Q: The target is a DUF3800 domain-containing protein from Propionibacteriales, and the binder is an antibody Fv with a heavy and a light chain, each numbered sequentially from its first residue.
Target sequence: MSTHIYVDETKAKGYLVAAAIGSYDQLRIAKRELDGLLLPGQRSLHMKDEKESRKRAIADTIVRFQSLELRVALYDAGRIGTERDRRVRCFRALLDDVPRDVQTRVLFDRDETLLSWDRQTLLDLTSTGDLRDRISYAHVTRHQEPLLILPDAIAWCWAKGGHWRQRVRPIVSAVREI
Starting binder: VH: EVQLVESGGGLIQPGGSLRLSCAASGLNLSKSSTSWVRQAPGKGLEWVSVIWSRGKTYYADSVKGRFTISRDNSKNTLYLQMNSLRAEDTAVYYCARRSRGFGSWGQGTLVTVSS VL: DIQMTQSPSSLSASVGDRVTITCQASQDIDNYLNWYQQKPGKAPKLLIYDADKLHTGVPSRFSGSGSGTDFTFTISSLQPEDIATYYCQQSLSNVLTFGQGTRLEIK

Modelled complex:
């Protein structure tokens, strides 16, 4: 089954990229569970827009997805270099970790200010080795891909630290300082 | 230019064995996902097996346990070992390189399984 | 295994006609759907990948659309050289499957 990776970043504490990884079938199950958290008229979840009790419910729901073999990897670029330098380093590390025995789709949170730069950067990063044969990518909005809540929520909790970081640690499979 | 050339087809009796080869040029099989796809005379396409760049393999249920895909990186050659052949294995066998779809194909080699 | 069902199994059309072929998957395959053309005695040729993306060198009269379970392949203005059998193929699973094919003939 093809692997999907949902990617988001936070700048709240340096520069952190979160990648939520799972098989397409397991991610569809995860989506149904998260859709149960939507309020009337709400189209998608976004961690920063939620009250604290709902933030806890979202985080706890995502942590339970360990049973679906869903995982989140974190790529921490800290404060070295420009924002674009940090982003490239995180994207390279993420692409290096992509499974090599399955077709993979990477879904990036769309940022209109970076879109052209991201497209050229990803073209350059995926033009070498065997990545071209097994990876495709797209930039998507939260309404198009509600599962962007996965990296969004984990990145938010991790950057917040303290009890929020401890709460989500069980689904965090790796933290790579890059 | 990518070129894929199949060989090793022929006439074989049921229960027999045969090994197909696919010589590749213009691509490195150790960096590619390559498959066997077959087509019985007058019938549609049927995917048979794949070997990924790191060596992981998958098989169609119809051939699992009887066919083995493998690769010799020093010769840049893909193989399909076919054992316990049956009449329904009669087909033209293609090797094909997968990227987002099968963009490169060989011309095929005919395997006929008949008593 | 994911079953792929093409419709129609054969069709005749005149040069210049708009031709439509459909493909249905037995489960949601997102946009992991490819289209191939095969002429008699030849290997298949990739036309469309990821449901709607044209493979390099393929004429713009060929197009694809759809997602989930229902997909459409279109030739906007049929040419004489388009006589062939057309196949859809899912690539979501590690076990790939083709549709049964659609034979397209002129006239």
């Amino acid at each position: 089954m093809s692997t999907h990776i949902y990617v988001d970043e936070t700048k709240a504490k340096g520069y952190l990229v979160a990648a939520a990884i799972g098989s397409y079938d397991q991610l569809r199950i995860a989506k149904r569970e998260l859709d149960g958290l939507l309020l009337p008229g709400q189209r998608s979840l976004h961690m920063k827009d939620e009250k604290e009790s709902r933030k806890r419910a979202i985080a706890d729901t995502i942590v339970r997805f360990q049973s679906l073999e869903l995982r989140v990897a974190l790529y921490d670029a800290g404060r070295i270099g420009t924002e674009r330098d940090r982003r490239v380093r995180c994207f390279r590390a993420l692409l290096d970790d992509v499974p090599r025995d399955v077709q993979t789709r990477v879904l990036f949170d769309r940022d209109e200010t970076l879109l052209s730069w991201d497209r050229q950067t990803l073209l350059d990063l995926t033009s070498t080795g065997d990545l071209r044969d097994r990876i495709s990518y797209a930039h998507v909005t939260r309404h198009q891909e509600p599962l962007l809540i996965l990296p969004d929520a984990i990145a938010w909790c991790w950057a917040k630290g303290g009890h929020w970081r401890q709460r989500v640690r069980p689904i965090v499979s790796a933290v790579r300082e890059i | 230019e990518v070129q894929l050339v199949e060989s090793g087809g022929g006439l074989i009796q049921p229960g027999g064995s045969l090994r197909l080869s696919c010589a590749a040029s213009g691509l490195n099989l150790s960096k590619s996902s390559t498959s066997w796809v077959r087509q019985a005379p007058g019938k549609g396409l049927e995917w048979v097996s794949v070997i990924w760049s790191r060596g992981k393999t998958y098989y169609a249920d119809s051939v699992k346990g009887r066919f083995t895909i493998s690769r010799d990186n020093s010769k840049n050659t893909l193989y399909l070992q076919m054992n316990s052949l049956r009449a329904e294995d009669t087909a033209v066998y293609y090797c094909a390189r997968r990227s987002r779809g099968f963009g490169s194909w060989g011309q095929g080699t005919l395997v006929t399984v008949s008593s | 295994d994911i079953q792929m069902t093409q419709s129609p199994s054969s069709l005749s059309a005149s040069v210049g006609d708009r031709v439509t072929i459909t493909c249905q998957a037995s489960q949601d395959i997102d946009n992991y759907l490819n289209w191939y053309q095969q002429k008699p005695g030849k290997a298949p040729k990739l036309l469309i990948y990821d449901a709607d993306k044209l493979h390099t060198g393929v004429p713009s009269r060929f197009s694809g659309s759809g997602s989930g379970t229902d997909f459409t392949f279109t030739i906007s203005s049929l040419q004489p050289e388009d006589i062939a059998t057309y196949y859809c193929q899912q690539s979501l699973s590690n076990v790939l499957t083709f549709g049964q094919g659609t034979r397209l003939e002129i006239k």
Every structure here is a computed model, and every effect on binding comes from a computed interface score, with no experiment behind it. The first candidate is light p.Asp28Arg, in the first light CDR. Asp28 hydrogen-bonds to and packs against target Tyr24, and forms a salt bridge with target Arg28. Would the substitution help or hurt the interaction with the target?

A: Hurt, and by a wide margin, according to the prediction. The model no longer places the binder with any confidence, so there are no new contacts to read. A likely reason is charge: arginine cannot form the salt bridge with target Arg28 and would tend to repel it. The starting design remains the parent.

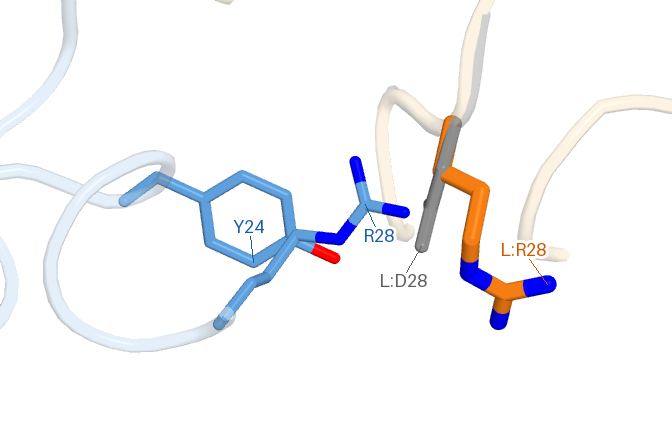
Light p.Asp28Arg laid onto the earlier design's pose, with the old side chain in gray, the new one in orange and target Tyr24 and Arg28 in blue. Throughout, dashed lines are the polar contacts of just the one model drawn; only those that persist from model to model count as bonds in the text.

Q: Next is heavy p.Tyr58Phe, in the second heavy CDR, where Tyr58 only grazes target Asp101. Does it make this binder a better binder?

A: No, a much worse one, as predicted. Again the model finds no trustworthy placement. Phenylalanine keeps the ring and loses only the hydroxyl, so that polar group may matter, though so slight a contact does not explain so large a drop. The parent is unchanged.

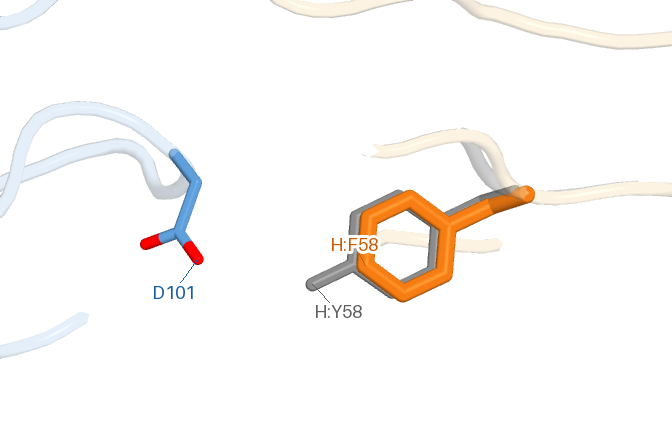
Heavy p.Tyr58Phe laid onto the earlier design's pose, beside target Asp101.

Q: Now a pair in the third light CDR: light p.Ser91Asp + light p.Leu92Ala. Ser91 lightly touches target Ser2. Leu92 packs on target Met1 and Tyr24, and its backbone pairs with that of Ser2. Had the designers chosen both, would the binder have held onto the target more firmly?

A: No, far less firmly, the model predicts. No reliable pose survives. Alanine is much smaller than leucine and would fill less of the space by Met1 and Tyr24, but aspartate arrives at the same time, so the loss cannot be assigned to either substitution. The parent stays.

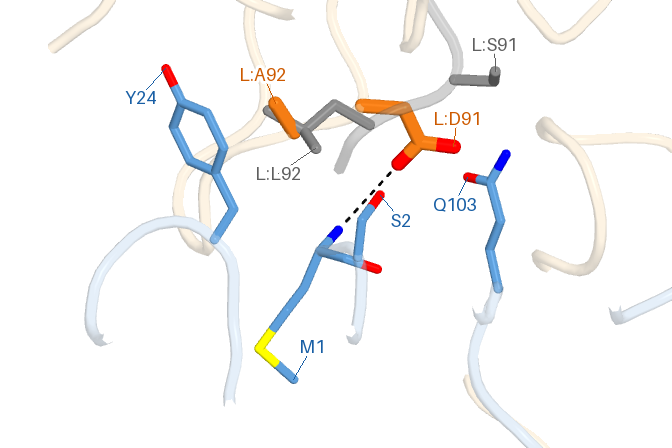
Light p.Leu92Ala and light p.Ser91Asp, with target Met1, Ser2, Tyr24 and Gln103.

Q: One residue along is light p.Ser93Val. Ser93 has only a faint contact with target Met1. Would the substitution help or hurt the interaction with the target?

A: Hurt, with a large predicted loss and no dependable pose. Valine is bulkier and lacks serine's hydroxyl, but the contacts do not show why that should cost so much. The parent is kept.

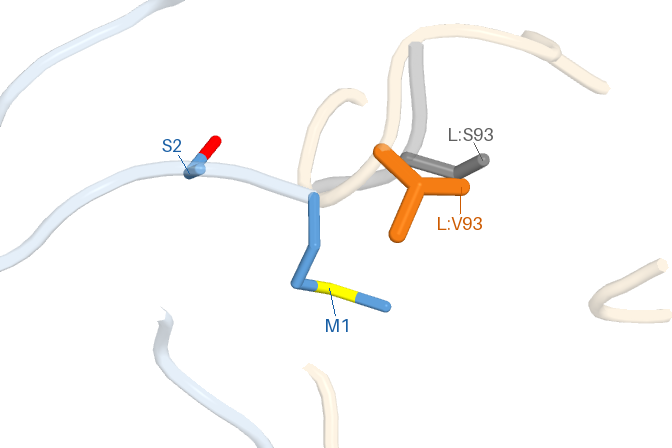
Light p.Ser93Val laid onto the earlier design's pose, near target Met1 and Ser2.

Q: The next candidate spans both chains: heavy p.Ser33Ala + light p.Tyr32Phe. Heavy Ser33, in the first CDR, has no steady contact with the target. Light Tyr32, also in a first CDR, packs on target Ser2, His4 and Arg105 and hydrogen-bonds to His4. Does the pair make this binder a better binder?

A: Yes, it does, by prediction, and this candidate becomes the parent. Light Phe32 gives up the hydrogen bond but keeps the packing and adds target Gln103. Light Asp30 now hydrogen-bonds to His4, while light Asn31 loses its bond to Arg105. Heavy Ala33 still touches nothing steadily. Perhaps the ring matters more here than the hydroxyl, but the two substitutions are not separated.

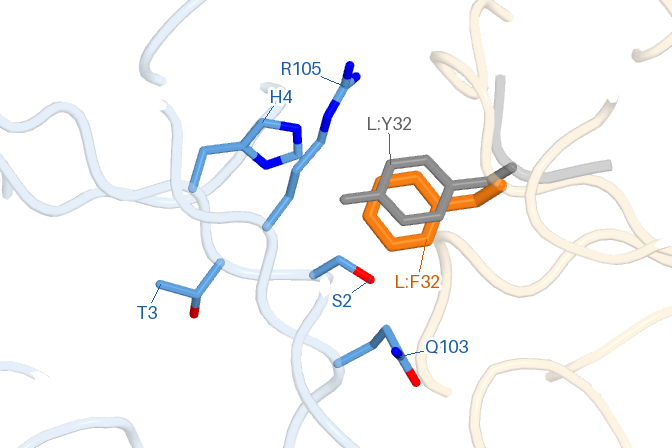
Light p.Tyr32Phe, with target Ser2, Thr3, His4, Gln103 and Arg105.

Q: On that parent, light p.Leu92Ala is tried alone. Leu92 still packs on target Met1 and Tyr24 and pairs through its backbone with Ser2. Had the designers chosen it, would the binder have held onto the target more firmly?

A: No, the prediction is much less firmly. Ala92 keeps the backbone pairing with Ser2 but loses the packing, and neighbouring Ser91 loses its own backbone bond to Ser2. The likely cause is size: alanine offers too little greasy surface. The parent holds.

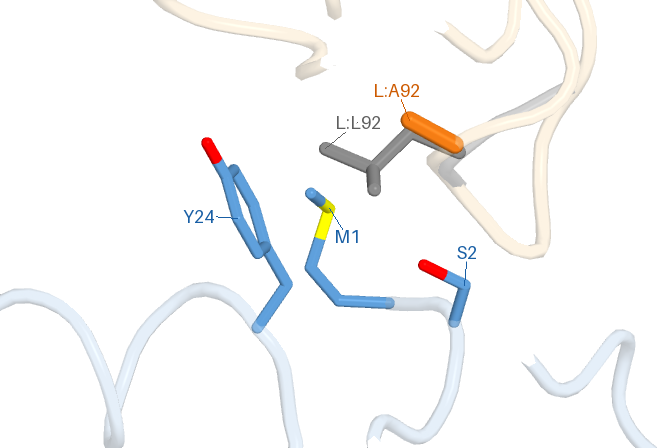
Light p.Leu92Ala, with target Met1, Ser2 and Tyr24.

Q: Two heavy-chain changes follow: heavy p.Trp52His + heavy p.Arg100Asn. Trp52, in the second CDR, packs on target Asp101 and Val102. Arg100, in the third, pairs through its backbone with target Asp133. Would they help or hurt the interaction with the target?

A: Hurt, and heavily, in the prediction, with no pose worth trusting. Histidine has a smaller ring than tryptophan and asparagine lacks arginine's charge, so either could be responsible; the pair does not say which. The parent stays in place.

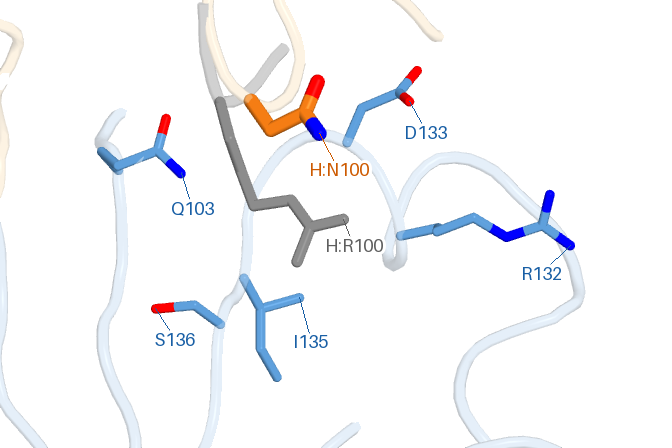
Heavy p.Arg100Asn laid onto the earlier design's pose, with target Gln103, Arg132, Asp133, Ile135 and Ser136.

Q: Back in the light chain, the candidate is light p.Asp30Tyr + light p.Asn94Asp. Asp30 hydrogen-bonds to target His4, packs on Tyr24 and forms a salt bridge with Arg105. Asn94 hydrogen-bonds to the backbone of Met1. Does the pair make this binder a better binder?

A: No, a worse one, the model predicts. The pose shifts: Tyr30 packs on target Leu107, Val140 and Glu145 and hydrogen-bonds to Glu145, while Asp94 packs on Met1 and Ser2 and bonds to the backbone of Ser2. Light Asp28 loses its contacts with Tyr24 and Arg28. That loss of a salt bridge may contribute, but the pair leaves the cause open. The parent is retained.

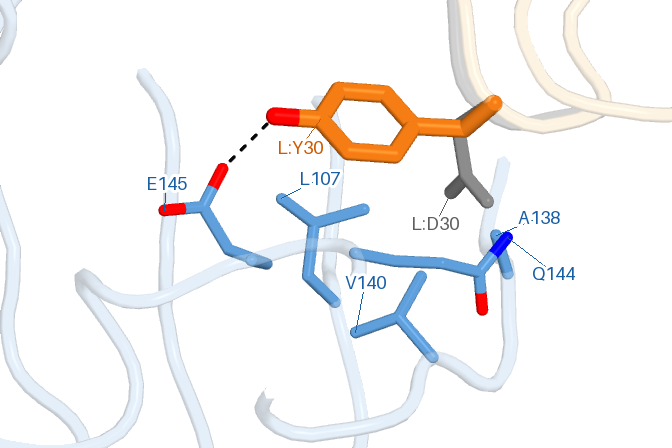
Light p.Asp30Tyr in the new pose with the old binder laid onto it, near target Leu107, Ala138, Val140, Gln144 and Glu145.

Q: What about light p.Asp30Tyr by itself, on the same parent, replacing the same contacts with His4, Tyr24 and Arg105? Had the designers chosen it, would the binder have held onto the target more firmly?

A: Yes, more firmly, by prediction, and it becomes the new parent. The pose shifts here too. Tyr30 packs on target Leu107, Val140, Gln144 and Glu145 and hydrogen-bonds to Glu145. Light Asp28 again loses its contacts, but heavy Trp52 gains packing on Gln103, and the backbones of heavy Ala33 and Arg54 bond to Asp133 and Asp101. Tyrosine probably suits this mixed patch because it offers both a ring and a polar group. Set against the previous candidate, this result counts against Asp94.

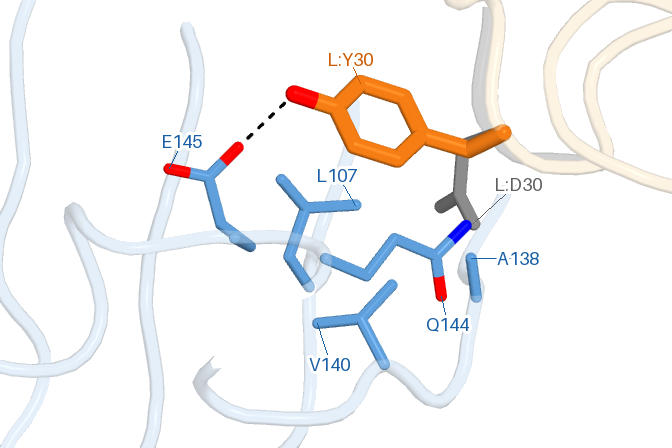
Light p.Asp30Tyr alone in the new pose, with the old binder laid onto it and target Leu107, Ala138, Val140, Gln144 and Glu145 drawn.

Q: With that parent, the next pair is heavy p.Ser53Thr + light p.Phe32Ile. Heavy Ser53 hydrogen-bonds to target Asp130 and, through its backbone, to Asp101. Light Phe32 now packs on Arg105, Leu107, Ser136, Tyr137 and Ala138. Would they help or hurt the interaction with the target?

A: Hurt, with a large predicted drop and no confident placement. Isoleucine is greasy but has no flat ring to cover so broad a patch, which may be part of the trouble. The threonine could also share the blame. The parent remains.

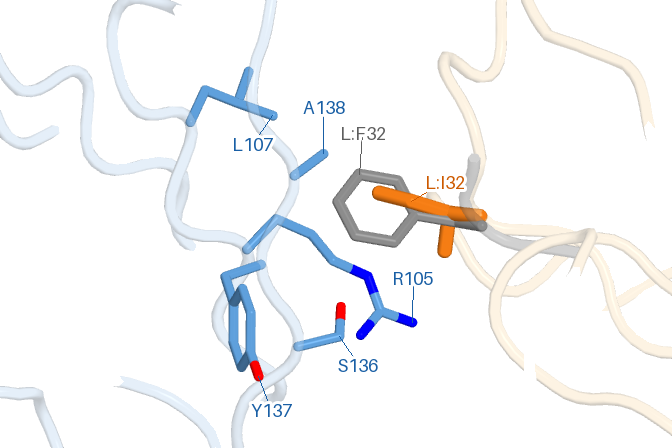
Light p.Phe32Ile, with target Arg105, Leu107, Ser136, Tyr137 and Ala138.

Q: Light p.Leu92Ala returns on the shifted parent, where Leu92 packs on target His4 and Tyr24 and its backbone bonds to Gln103. Does it make this binder a better binder?

A: No, a far worse one, in the prediction. Ala92 makes only slight contact with Arg105, and three contacts that heavy Arg54, Gly55 and Lys56 make with Asp101 disappear. Light Asn94 does gain a bond to the backbone of Met1. Lost greasy bulk is again the plausible reason. The parent is not replaced.

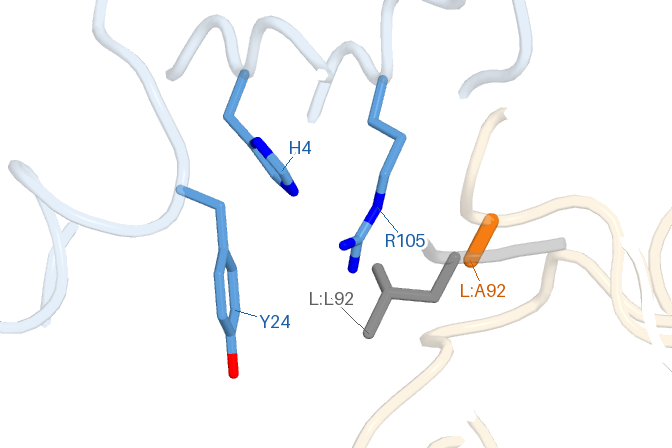
Light p.Leu92Ala in the later parent, with target His4, Tyr24 and Arg105.

Q: Heavy position 58 comes up again with p.Tyr58Leu. In this parent, Tyr58 hydrogen-bonds to the backbone of target Asp101. Had the designers chosen it, would the binder have held onto the target more firmly?

A: No, much less firmly, as modelled. Leu58 merely brushes Met1, and heavy Arg54 and Gly55 lose their backbone bonds to Asp101. Leucine cannot make tyrosine's hydrogen bond, which probably weakens the hold on this stretch. The parent carries on.

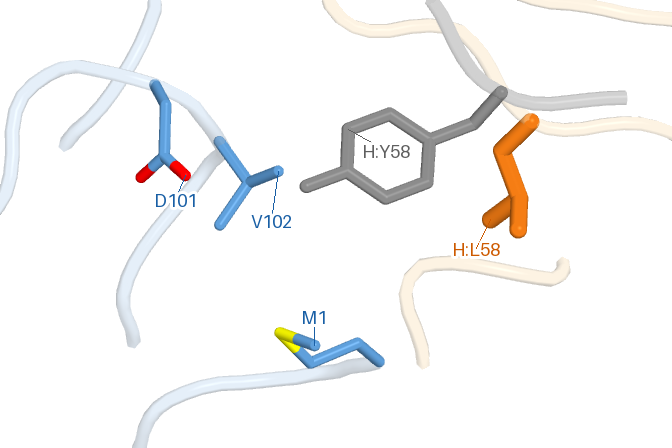
Heavy p.Tyr58Leu, with target Met1, Asp101 and Val102.

Q: The following candidate is heavy p.Ser32Gly + light p.Asn94Glu. Heavy Ser32, in the first CDR, slightly touches target Asp133, and light Asn94 packs on Met1. Would they help or hurt the interaction with the target?

A: Hurt, plainly though not drastically, by prediction. Gly32 still brushes Asp133, and Glu94 swaps the packing for a backbone bond to Ser2. Elsewhere, heavy Ser99 loses its hydrogen bonds to Asp133 and the backbone of Arg132. Losing the packing on Met1 may matter, but the pair is not separated. The parent stands.

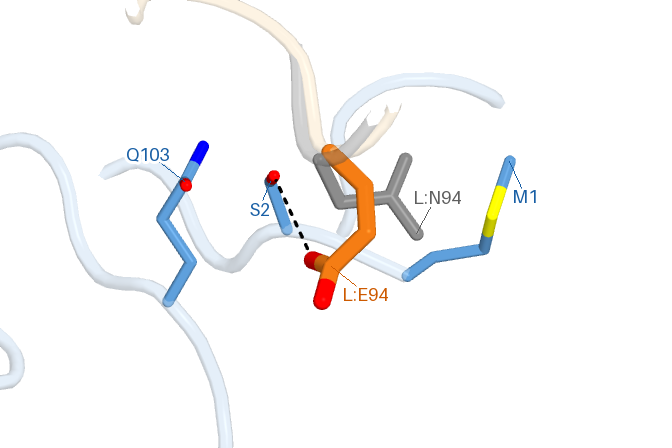
Light p.Asn94Glu, with target Met1, Ser2 and Gln103.

Q: Then heavy p.Arg97Lys + light p.Leu92Ser. Heavy Arg97, in the third CDR, forms a salt bridge with target Asp133. Light Leu92 packs on His4 and Tyr24 and bonds to Gln103 through its backbone. Does the pair make this binder a better binder?

A: No, a much worse one, the model expects. Lys97 keeps the salt bridge, whereas Ser92 has just a light touch on His4 and Arg105. Serine is small and polar, a poor substitute for leucine's packing, so it is the likelier culprit, though the pair does not prove it. The parent is unaltered.

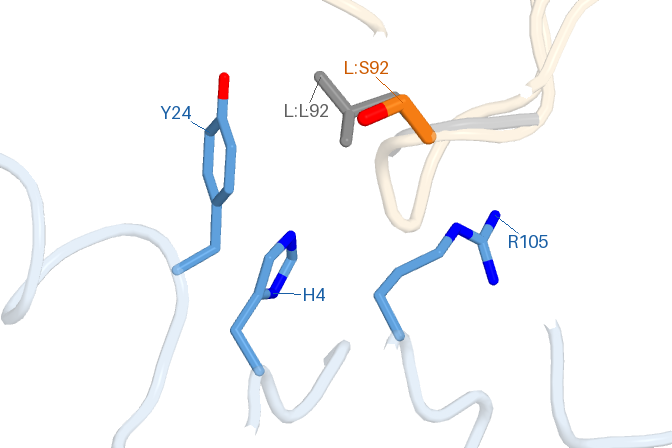
Light p.Leu92Ser, with target His4, Tyr24 and Arg105.

Q: Next, heavy p.Ala33Gln + light p.Tyr30Arg. Heavy Ala33 bonds to target Asp133 through its backbone. Light Tyr30 packs on Leu107, Val140, Gln144 and Glu145 and hydrogen-bonds to Glu145. Had the designers chosen both, would the binder have held onto the target more firmly?

A: No, far less firmly, by prediction, and the binder lands in a different place. Gln33 skims Gln66, Ser67 and Glu69. Arg30 forms a salt bridge with Asp60 but sits against Arg167, a like charge that probably doesn't help. Either substitution could have displaced the binder. The parent is kept as it was.

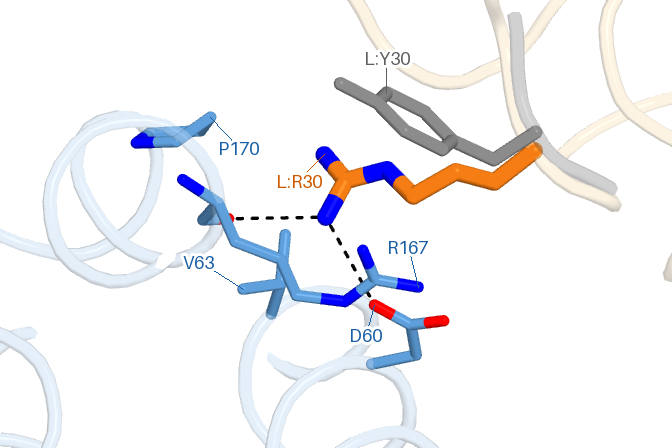
Light p.Tyr30Arg in its new pose with the old binder laid onto it, near target Asp60, Val63, Arg167 and Pro170.

Q: Another pair: heavy p.Tyr58Asn + light p.Asn31Asp. Heavy Tyr58 hydrogen-bonds to the backbone of target Asp101. Light Asn31, in the first CDR, does the same with the backbone of Tyr137 and packs on Ala138. Would they help or hurt the interaction with the target?

A: Hurt, and severely, in the prediction. Asn58 barely meets Met1, and heavy Gly55 and Lys56 lose their backbone bonds to Asp101. Asp31 keeps Ala138 but not the bond to Tyr137. Asparagine is polar but shorter than tyrosine and has no ring, which may be why it fails to replace it; Asp31 may add to the loss. The parent persists.

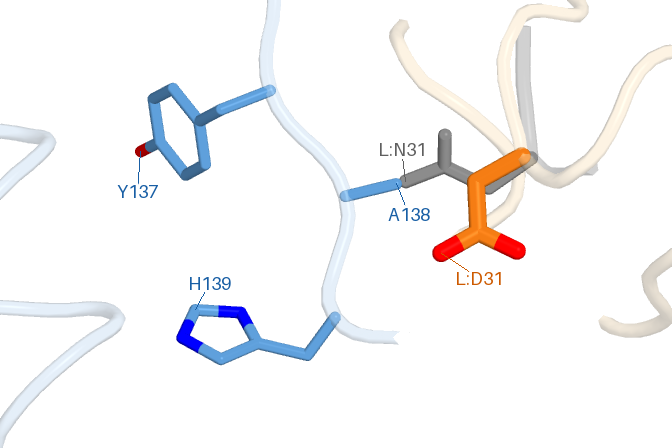
Light p.Asn31Asp, with target Tyr137, Ala138 and His139.

Q: And heavy p.Tyr58Arg, replacing the same bond to the backbone of Asp101? Does it make this binder a better binder?

A: No, a far worse one, as predicted. Arg58 only skirts Asp25, heavy Ala33 loses its backbone bond to Asp133, and heavy Trp52 no longer packs on Asp101 or Arg134. Arginine is long and polar but not aromatic, so reach and polarity alone seem not to be enough. The parent is still the one with light Tyr30.

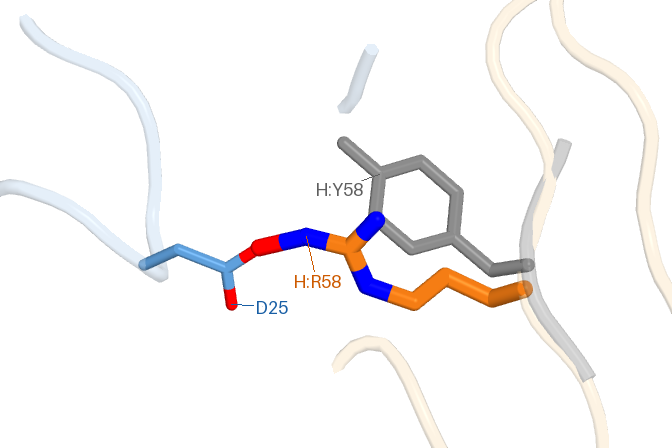
Heavy p.Tyr58Arg in the new pose with the old binder laid onto it, near target Asp25.

Q: Which design finishes as the best, then?

A: The one carrying heavy p.Ser33Ala + light p.Tyr32Phe + light p.Asp30Tyr, predicted to be far better than the starting binder.
Best design: VH: EVQLVESGGGLIQPGGSLRLSCAASGLNLSKSATSWVRQAPGKGLEWVSVIWSRGKTYYADSVKGRFTISRDNSKNTLYLQMNSLRAEDTAVYYCARRSRGFGSWGQGTLVTVSS VL: DIQMTQSPSSLSASVGDRVTITCQASQDIYNFLNWYQQKPGKAPKLLIYDADKLHTGVPSRFSGSGSGTDFTFTISSLQPEDIATYYCQQSLSNVLTFGQGTRLEIK

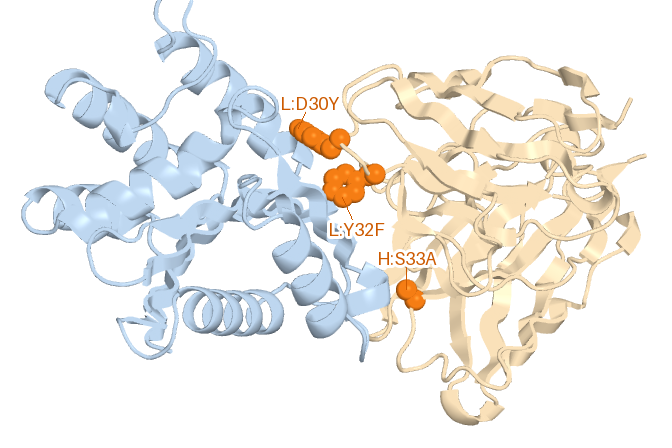
The whole final complex, with the target in pale blue, the binder in pale orange and the side chains that differ from the start as orange spheres.

Q: What does this target want from a binder?

A: The predictions favor aromatic side chains at three positions. Heavy 58 wants tyrosine: phenylalanine, leucine and arginine each fail alone, and asparagine fails in a pair, so neither a ring nor polarity seems sufficient by itself. Light 30 favors tyrosine, which gains when introduced alone beside Leu107, Val140, Gln144 and Glu145; arginine fails there, but only alongside heavy Gln33. Light 32 appears to favor phenylalanine over isoleucine, though both were tried only in pairs.

Light 92 wants a large greasy side chain. Alanine fails alone in two different parents, and serine fails in a pair. Light 93 favors serine over valine, for reasons the contacts leave unclear. At light 94, asparagine looks safer than an acid: aspartate appears to cancel the gain from Tyr30, and glutamate loses in a pair.

On the heavy chain, Trp52 packs along target Asp101, Val102, Gln103 and Arg134, while Arg97 and Ser99 engage Asp133. Broad aromatic packing and a positive charge suit those places, but no substitution there was tested alone. Small alanine at heavy 33 is compatible with the best design, though its own contribution is unknown.

What the predictions advise against is trimming light Leu92, replacing heavy Tyr58, or placing a positive charge close to target arginines without a clear acidic partner. The early loss with light Arg28 fits that last caution, although it was seen only in the starting pose.